Engineer: The target is the S23 ribosomal protein from Mesotoga: MEFKNLIIWQKAVELAESVYSLIHKFPSFETFGLGNQLRKASVSIPSNIAEGSARGHAKEYIQFLYQSRGSLAEVITQVELAMKFGYAEASETLKIDALCVELSKMINLTITSLKSKLVRS

The starting binder is a nanobody, numbered sequentially along its chain: QVQLVETGGGLVQPGGSLKLSCAASGSIFSAYSMGWYRQAPGKQRELVATMSSLGSANSEDSVKGRFTISRDNAKNTVYLQMNSLKPEDTAVYYCNAERILRRGLNYWGQGTQVTVSS

Here is the predicted structure of the unmutated complex.
């Protein structure tokens, strides 16, 4: 399956793009601090979706989706910190919020679907 | 604070159609991702369809092609058009509004009953 056709992957790439745009505004002393952490977490989401999908086994795909969900939680936390530290205005995070909600729901749905396929007699 | 009110439920024969409406109160409707969930007796609440604050729609596989979610930001309303209804679609349908950032908020309506039976 070509993972680039997966909506969940496309949305994860869109999230990473939005995060990179947000980080552009961070103070320079955060380039290797919060900025670096947020970049790594945002890239990990689509990367794990792509890798899990490409392996072709439901058990492996589920594990990679768990890793993407963990990285999504990191993105949520780190964007929240950026707002609390004054690096980003709440109005600048609306797209990120929408993408995070959407990805959270899609990742959980995909995991549930894969698990139900594994529970077969 | 957001309040959600679902309307449009009812009794319908198999193969019939219904359109659910969820009116949201509050000036922050455009900042929320909206969703329709359903809960049949004795079962867990399950996601049916979502509409992101950016206008992206998605439907659960079991209803894909039959149910369509849409959004009218001017009226602060999200809709669920339900076609080709089946008895297994019988459930209480709930509207949901969710935001994760800035003290993440998650609002539910009281639900509207949809019953599909001959």
């Amino acid at each position: 399956m070509e993972f680039k056709n997966l909506i969940i992957w496309q949305k994860a790439v869109e999230l990473a793009e939005s995060v990179y745009s947000l980080i552009h505004k961070f103070p320079s002393f955060e380039t290797f601090g919060l900025g670096n952490q947020l970049r790594k977490a945002s890239v990990s989401i689509p990367s794990n979706i792509a890798e899990g999908s490409a392996r072709g086994h439901a058990k492996e795909y589920i594990q990679f989706l768990y890793q993407s969900r963990g990285s999504l939680a990191e993105v949520i936390t780190q964007v929240e910190l950026a707002m609390k530290f004054g690096y980003a205005e709440a109005s600048e995070t609306l797209k990120i919020d929408a993408l995070c909600v959407e990805l959270s729901k899609m990742i959980n749905l995909t995991i549930t679907s894969l698990k139900s396929k594994l529970v077969r007699s | 604070q957001v309040q959600l009110v679902e309307t449009g439920g009812g009794l319908v024969q198999p193969g019939g159609s219904l359109k659910l409406s969820c009116a949201a109160s509050g000036s922050i409707f455009s900042a929320y991702s909206m969703g329709w969930y359903r809960q049949a007796p004795g079962k867990q609440r399950e996601l049916v369809a979502t509409m992101s604050s950016l206008g992206s729609a998605n439907s659960e596989d079991s209803v894909k092609g039959r149910f369509t979610i849409s959004r009218d930001n001017a009226k602060n309303t999200v809709y669920l058009q339900m076609n080709s209804l089946k008895p297994e679609d019988t459930a209480v349908y709930y509207c949901n509004a969710e935001r994760i950032l800035r003290r993440g908020l998650n609002y539910w309506g009281q639900g509207t009953q949809v019953t599909v039976s001959s």

Where do they meet?

Analyst: On the target's helices, where nonpolar Ile76, Val79, Met83 and Val101 lie among charged Glu80, Asp97, Glu102 and Lys105. The binder mainly uses CDR2 and CDR3. All structures and binding outcomes here are computed predictions, not measurements.

Engineer: Does mutating isoleucine 100 to valine, in CDR3, weaken binding?

Analyst: No, predicted binding looks unaffected. Valine loses the target's Cys100 but keeps Ile76, Val101 and the backbone hydrogen bond to Asp97, which apparently suffices. The baseline, our best design so far, stays.

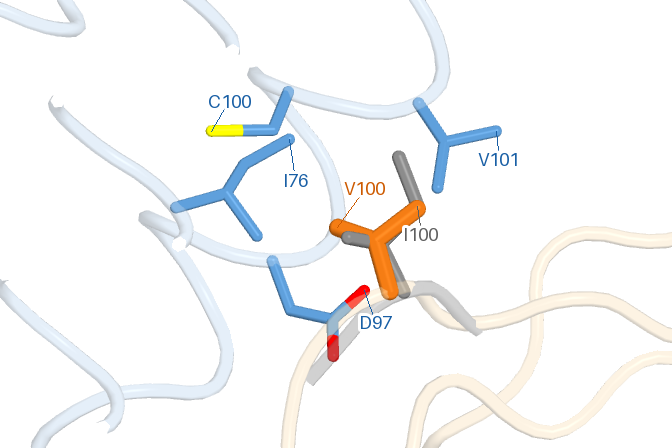
Isoleucine 100 to valine, old side chain gray and new orange, with target Ile76, Asp97, Cys100 and Val101 in blue. Dashes in these pictures mark polar contacts in a single prediction; the text goes by what most predictions agree on, which may be fewer bonds.

Engineer: Is the interaction likely to be reinforced by serine 53 to proline, in CDR2?

Analyst: No, it is likely left as is. Serine grazes the target's Ala98 and proline rests against it, without evident benefit. Serine stays.

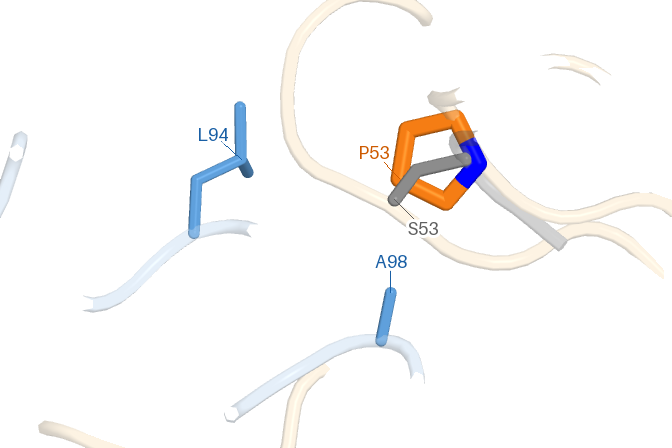
Serine 53 to proline, with target Leu94 and Ala98.

Engineer: Say what alanine 31 to glycine, in CDR1, does to the interaction.

Analyst: Nothing notable is predicted. Alanine only brushes the target's Leu94 and glycine makes no lasting contact, so that methyl probably contributes little. The baseline is unchanged.

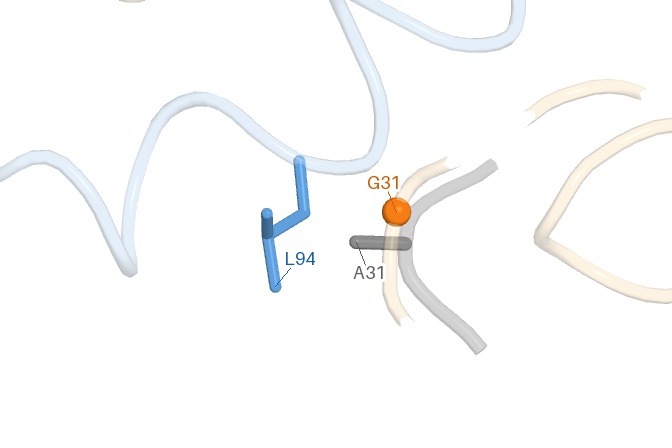
Alanine 31 to glycine, with target Leu94.

Engineer: Does arginine 102 to tyrosine, in CDR3, weaken binding?

Analyst: No, it strengthens predicted binding and joins the baseline. Both residues contact the target's Met83 and Ala90 and make a backbone hydrogen bond to Glu80, but a ring may suit that nonpolar surface better. The binder's Arg99 also gains a salt bridge to target Asp97, and its Leu101 reaches target Ile96.

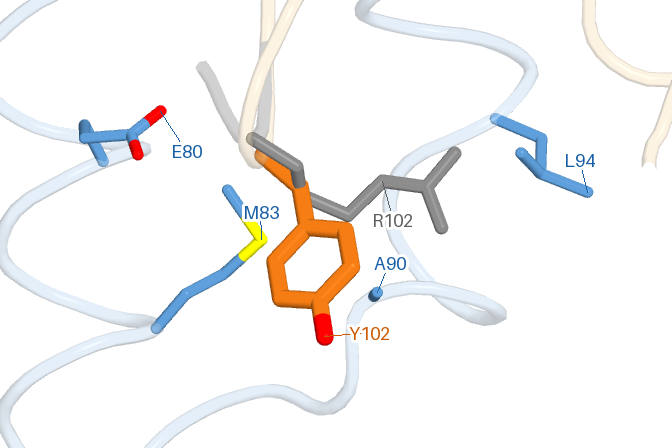
Arginine 102 to tyrosine, with target Glu80, Met83, Ala90 and Leu94.

Engineer: Is isoleucine 100 to lysine likely to reinforce the interaction?

Analyst: No, it likely undermines it severely, and no reliable pose emerges. Isoleucine lies against the target's Ile76, Cys100 and Val101, where burying a charge would probably be costly. Isoleucine stays.

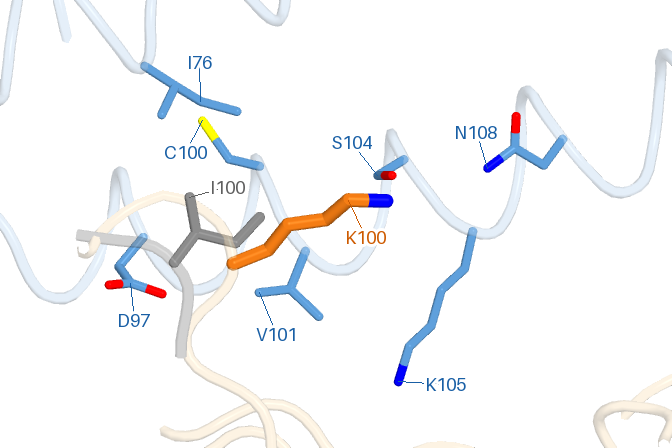
Isoleucine 100 to lysine, laid onto the earlier design's pose, with target Ile76, Asp97, Cys100 and Val101.

Engineer: What does serine 52 to tyrosine, in CDR2, do?

Analyst: It loosens the modeled interaction, so serine stays. Tyrosine adds the target's Val101 and Lys105 to serine's contact with Glu102. Some neighbors gain contacts too, but binder Ser56 loses its hydrogen bond to target Lys11, while binder Leu54 and Glu98 lose contact with target Lys95 and Val101, respectively. The ring may displace its neighbors.

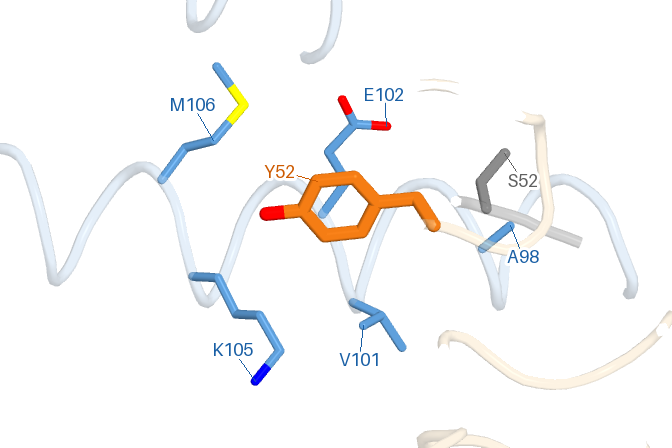
Serine 52 to tyrosine, with target Val101, Glu102 and Lys105.

Engineer: Does serine 33 to isoleucine, in CDR1, weaken binding?

Analyst: Yes, predicted binding falls sharply, and the binder cannot be placed with confidence. Serine already sits against the target's Val101, perhaps leaving no room for a larger, branched group. The baseline keeps serine.

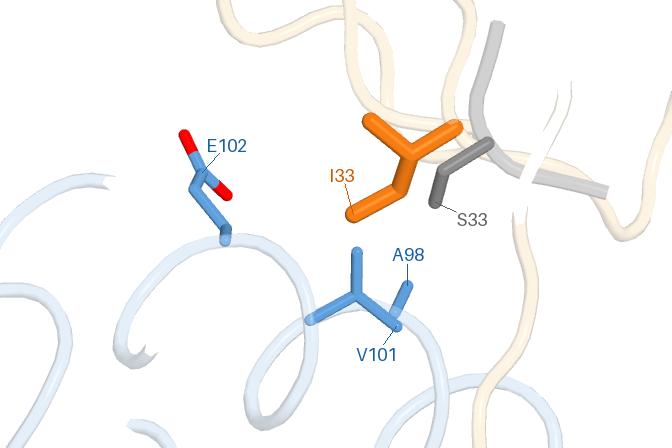
Serine 33 to isoleucine, with target Ala98, Val101 and Glu102.

Engineer: Is the interaction likely to be reinforced by isoleucine 100 to glutamate?

Analyst: No, it is likely much weaker, with no dependable pose, so isoleucine stays. With valine tolerated and both charges disfavored, the target's patch around Ile76 and Val101 seems to need a nonpolar partner.

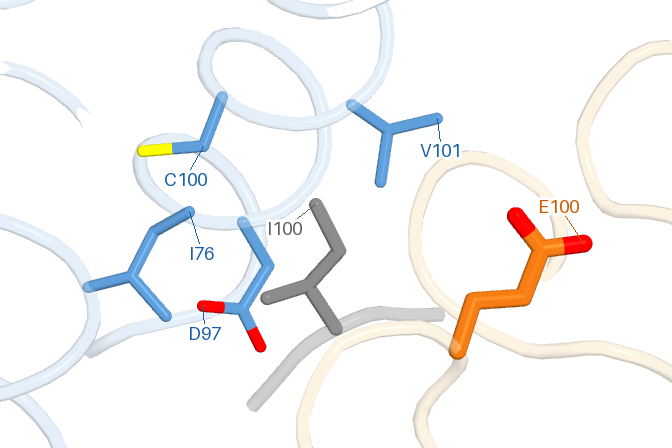
Isoleucine 100 to glutamate, with target Ile76, Asp97, Cys100 and Val101.

Engineer: Say what tyrosine 102 to leucine does.

Analyst: It loosens the predicted interaction, and tyrosine stays. Leucine keeps the contacts with target Glu80, Met83 and Ala90. Binder Thr50 gains contact with target Lys105, but binder Tyr37 loses its hydrogen bond to that lysine, and binder Leu101 leaves target Ile96. Being nonpolar seems insufficient here.

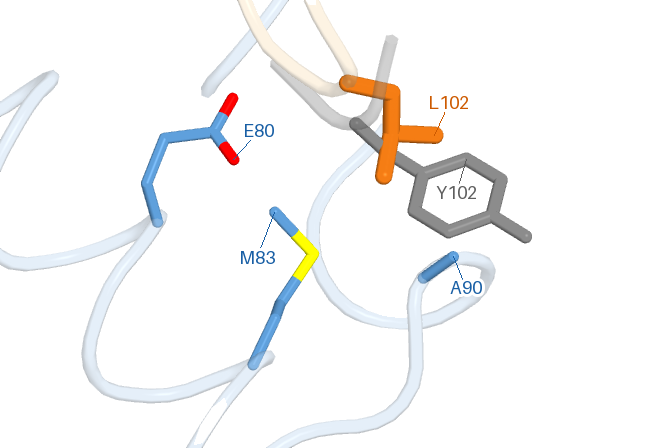
Tyrosine 102 to leucine, with target Glu80, Met83 and Ala90.

Engineer: Does serine 53 to valine weaken binding?

Analyst: Yes, in the prediction it does, so serine stays. Both residues merely skim the target's Leu94 and Ala98, and binder Arg99 gains a contact with target Asp97. The contacts don't explain the decline.

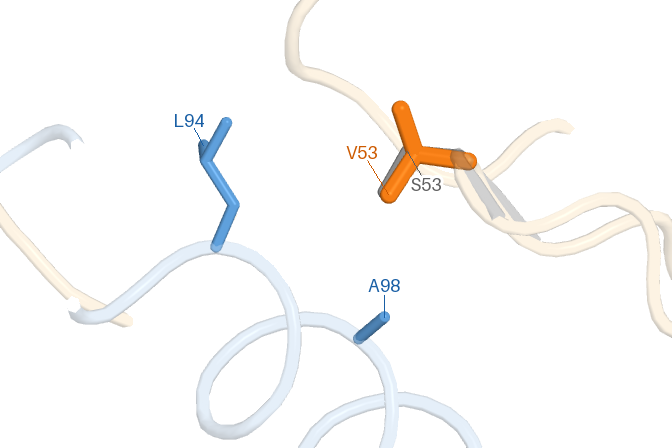
Serine 53 to valine, with target Leu94 and Ala98.

Engineer: Is threonine 50 to isoleucine, in CDR2, likely to reinforce the interaction?

Analyst: Yes, it likely does, and it enters the baseline. Threonine hardly reaches the target's Lys105, whereas isoleucine lies against both Lys105 and Glu102, plausibly along the carbon stems beneath their charged tips. Binder Asn58 and Glu60 also pick up contacts with target Met106 and Leu109, respectively.

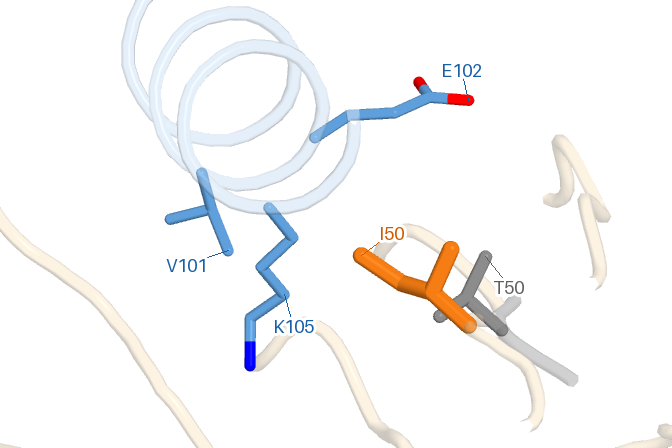
Threonine 50 to isoleucine, with target Val101, Glu102 and Lys105.

Engineer: What does leucine 54 to isoleucine, in CDR2, do?

Analyst: It tightens the modeled interaction and is carried forward. Both isomers contact the target's Lys95 and Ala98. Elsewhere, binder Leu101 gains target Glu80, while binder Leu47 loses target Leu109. Branching nearer the backbone may fit better, though the contacts give no clear reason.

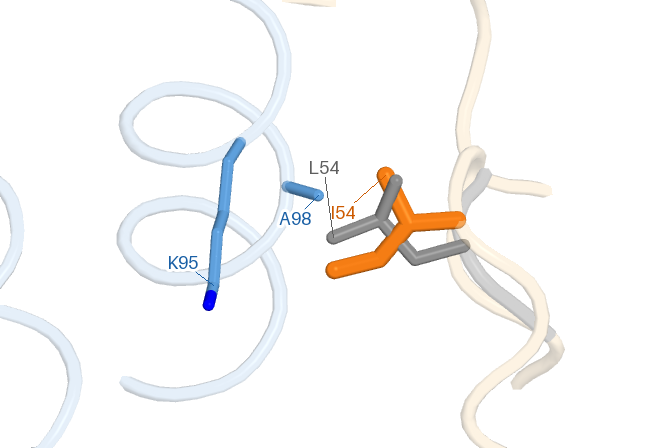
Leucine 54 to isoleucine, with target Lys95 and Ala98.

Engineer: Does leucine 101 to glutamine, in CDR3, weaken binding?

Analyst: Yes, a large loss is predicted, with no trustworthy pose. Leucine nestles among the target's Ile76, Val79, Glu80, Ile96 and Asp97. Glutamine is similar in size, but its amide probably suits the nonpolar part of that pocket poorly. Leucine stays.

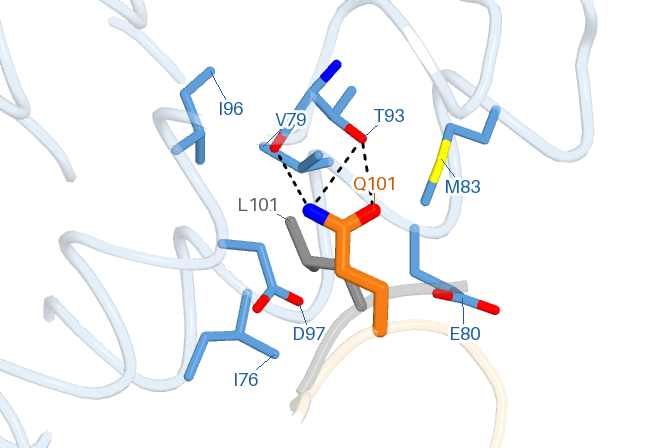
Leucine 101 to glutamine, with target Ile76, Val79, Glu80, Ile96 and Asp97.

Engineer: Is the interaction likely to be reinforced by serine 53 to methionine?

Analyst: No, it is likely undermined badly, so serine stays. Methionine presses against the target's Leu94, Asp97 and Ala98, where serine only grazes Leu94 and Ala98. Crowding is possible, since compact proline is tolerated and valine is not, but the added contacts alone don't explain the loss.

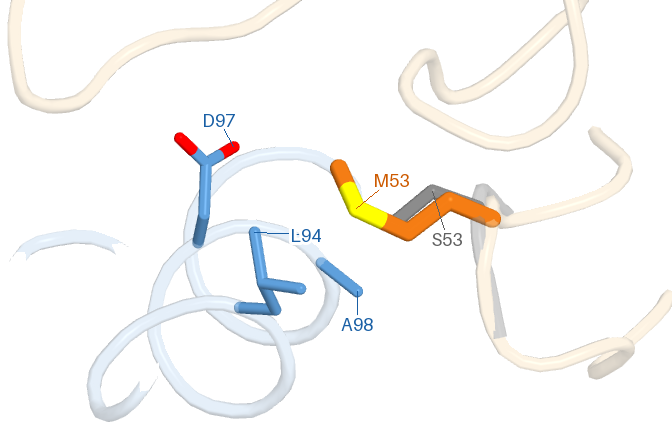
Serine 53 to methionine, with target Leu94, Asp97 and Ala98.

Engineer: Say what isoleucine 50 to threonine does, now that the binder carries Ile54.

Analyst: It greatly loosens the predicted interaction, so isoleucine stays. Threonine loses the target's Glu102 and scarcely meets Lys105. Binder Leu47 also leaves target Lys105, and binder Asn58 loses its hydrogen bond to target Glu102 and its contact with Met106. Isoleucine appears to help seat its neighbors.

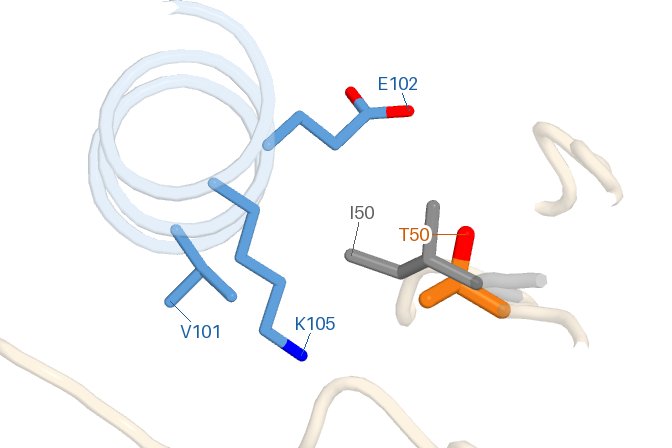
Isoleucine 50 to threonine, with target Val101, Glu102 and Lys105.

Engineer: Does leucine 101 to serine weaken binding?

Analyst: Yes, predicted binding drops steeply and the pose becomes uncertain. Serine is small and, like glutamine, polar, so it probably cannot replace leucine against the target's Ile76, Val79 and Ile96. The baseline stands.

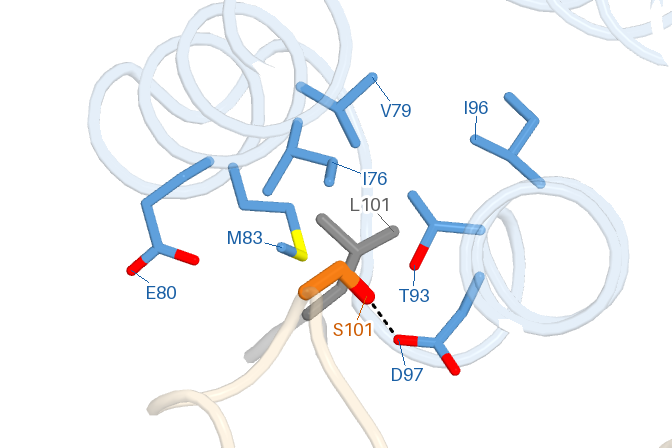
Leucine 101 to serine, with target Ile76, Val79 and Ile96.

Engineer: Is tyrosine 102 to lysine likely to reinforce the interaction?

Analyst: No, it likely undermines it, and tyrosine stays. Lysine keeps the contacts with target Glu80, Met83 and Ala90, but binder Leu101 again loses target Ile96. Tyrosine outperforms arginine, leucine and lysine here, perhaps because its ring helps position the loop.

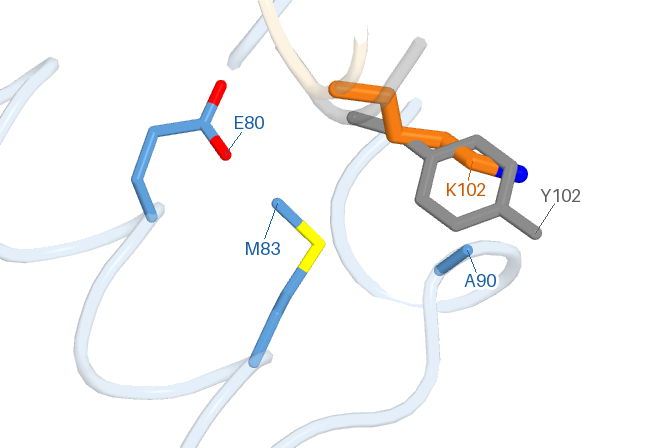
Tyrosine 102 to lysine, with target Glu80, Met83 and Ala90.

Engineer: Which design is best overall?

Analyst: The one combining threonine 50 to isoleucine, leucine 54 to isoleucine and arginine 102 to tyrosine. It is predicted to bind far better than the start, with a confidently modeled interface: QVQLVETGGGLVQPGGSLKLSCAASGSIFSAYSMGWYRQAPGKQRELVAIMSSIGSANSEDSVKGRFTISRDNAKNTVYLQMNSLKPEDTAVYYCNAERILYRGLNYWGQGTQVTVSS

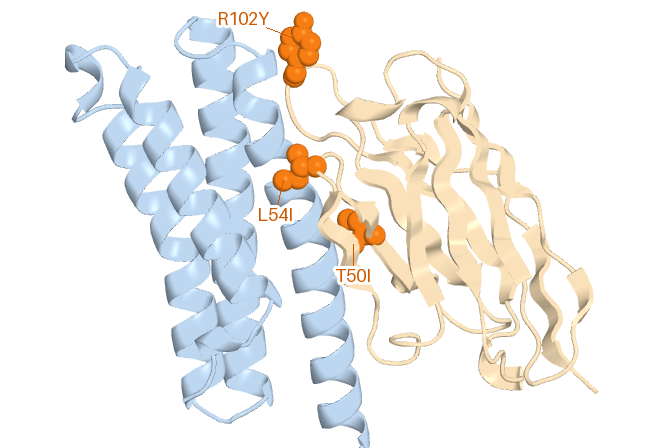
The final complex, target pale blue and binder pale orange, with side chains that differ from the start as orange spheres.

Engineer: What does this target want from a binder?

Analyst: The predictions favor a nonpolar CDR3 anchor: isoleucine or valine at 100 against the target's Ile76 and Val101, leucine at 101 against Val79 and Ile96, and tyrosine at 102 over Met83 and Ala90. In CDR2 they favor isoleucine at 50, against target Glu102 and Lys105, and at 54, against Lys95 and Ala98.

Polar contacts complete the modeled interface, though no step mutates these residues: binder Tyr37, Asn96 and Glu98 engage target Lys105, while binder Ser56 and Asn58 hydrogen bond to target Glu102.

On the binder, the predictions argue against charge at 100, polar residues at 101, bulk in place of Ser33 or Ser52, and valine or methionine at 53.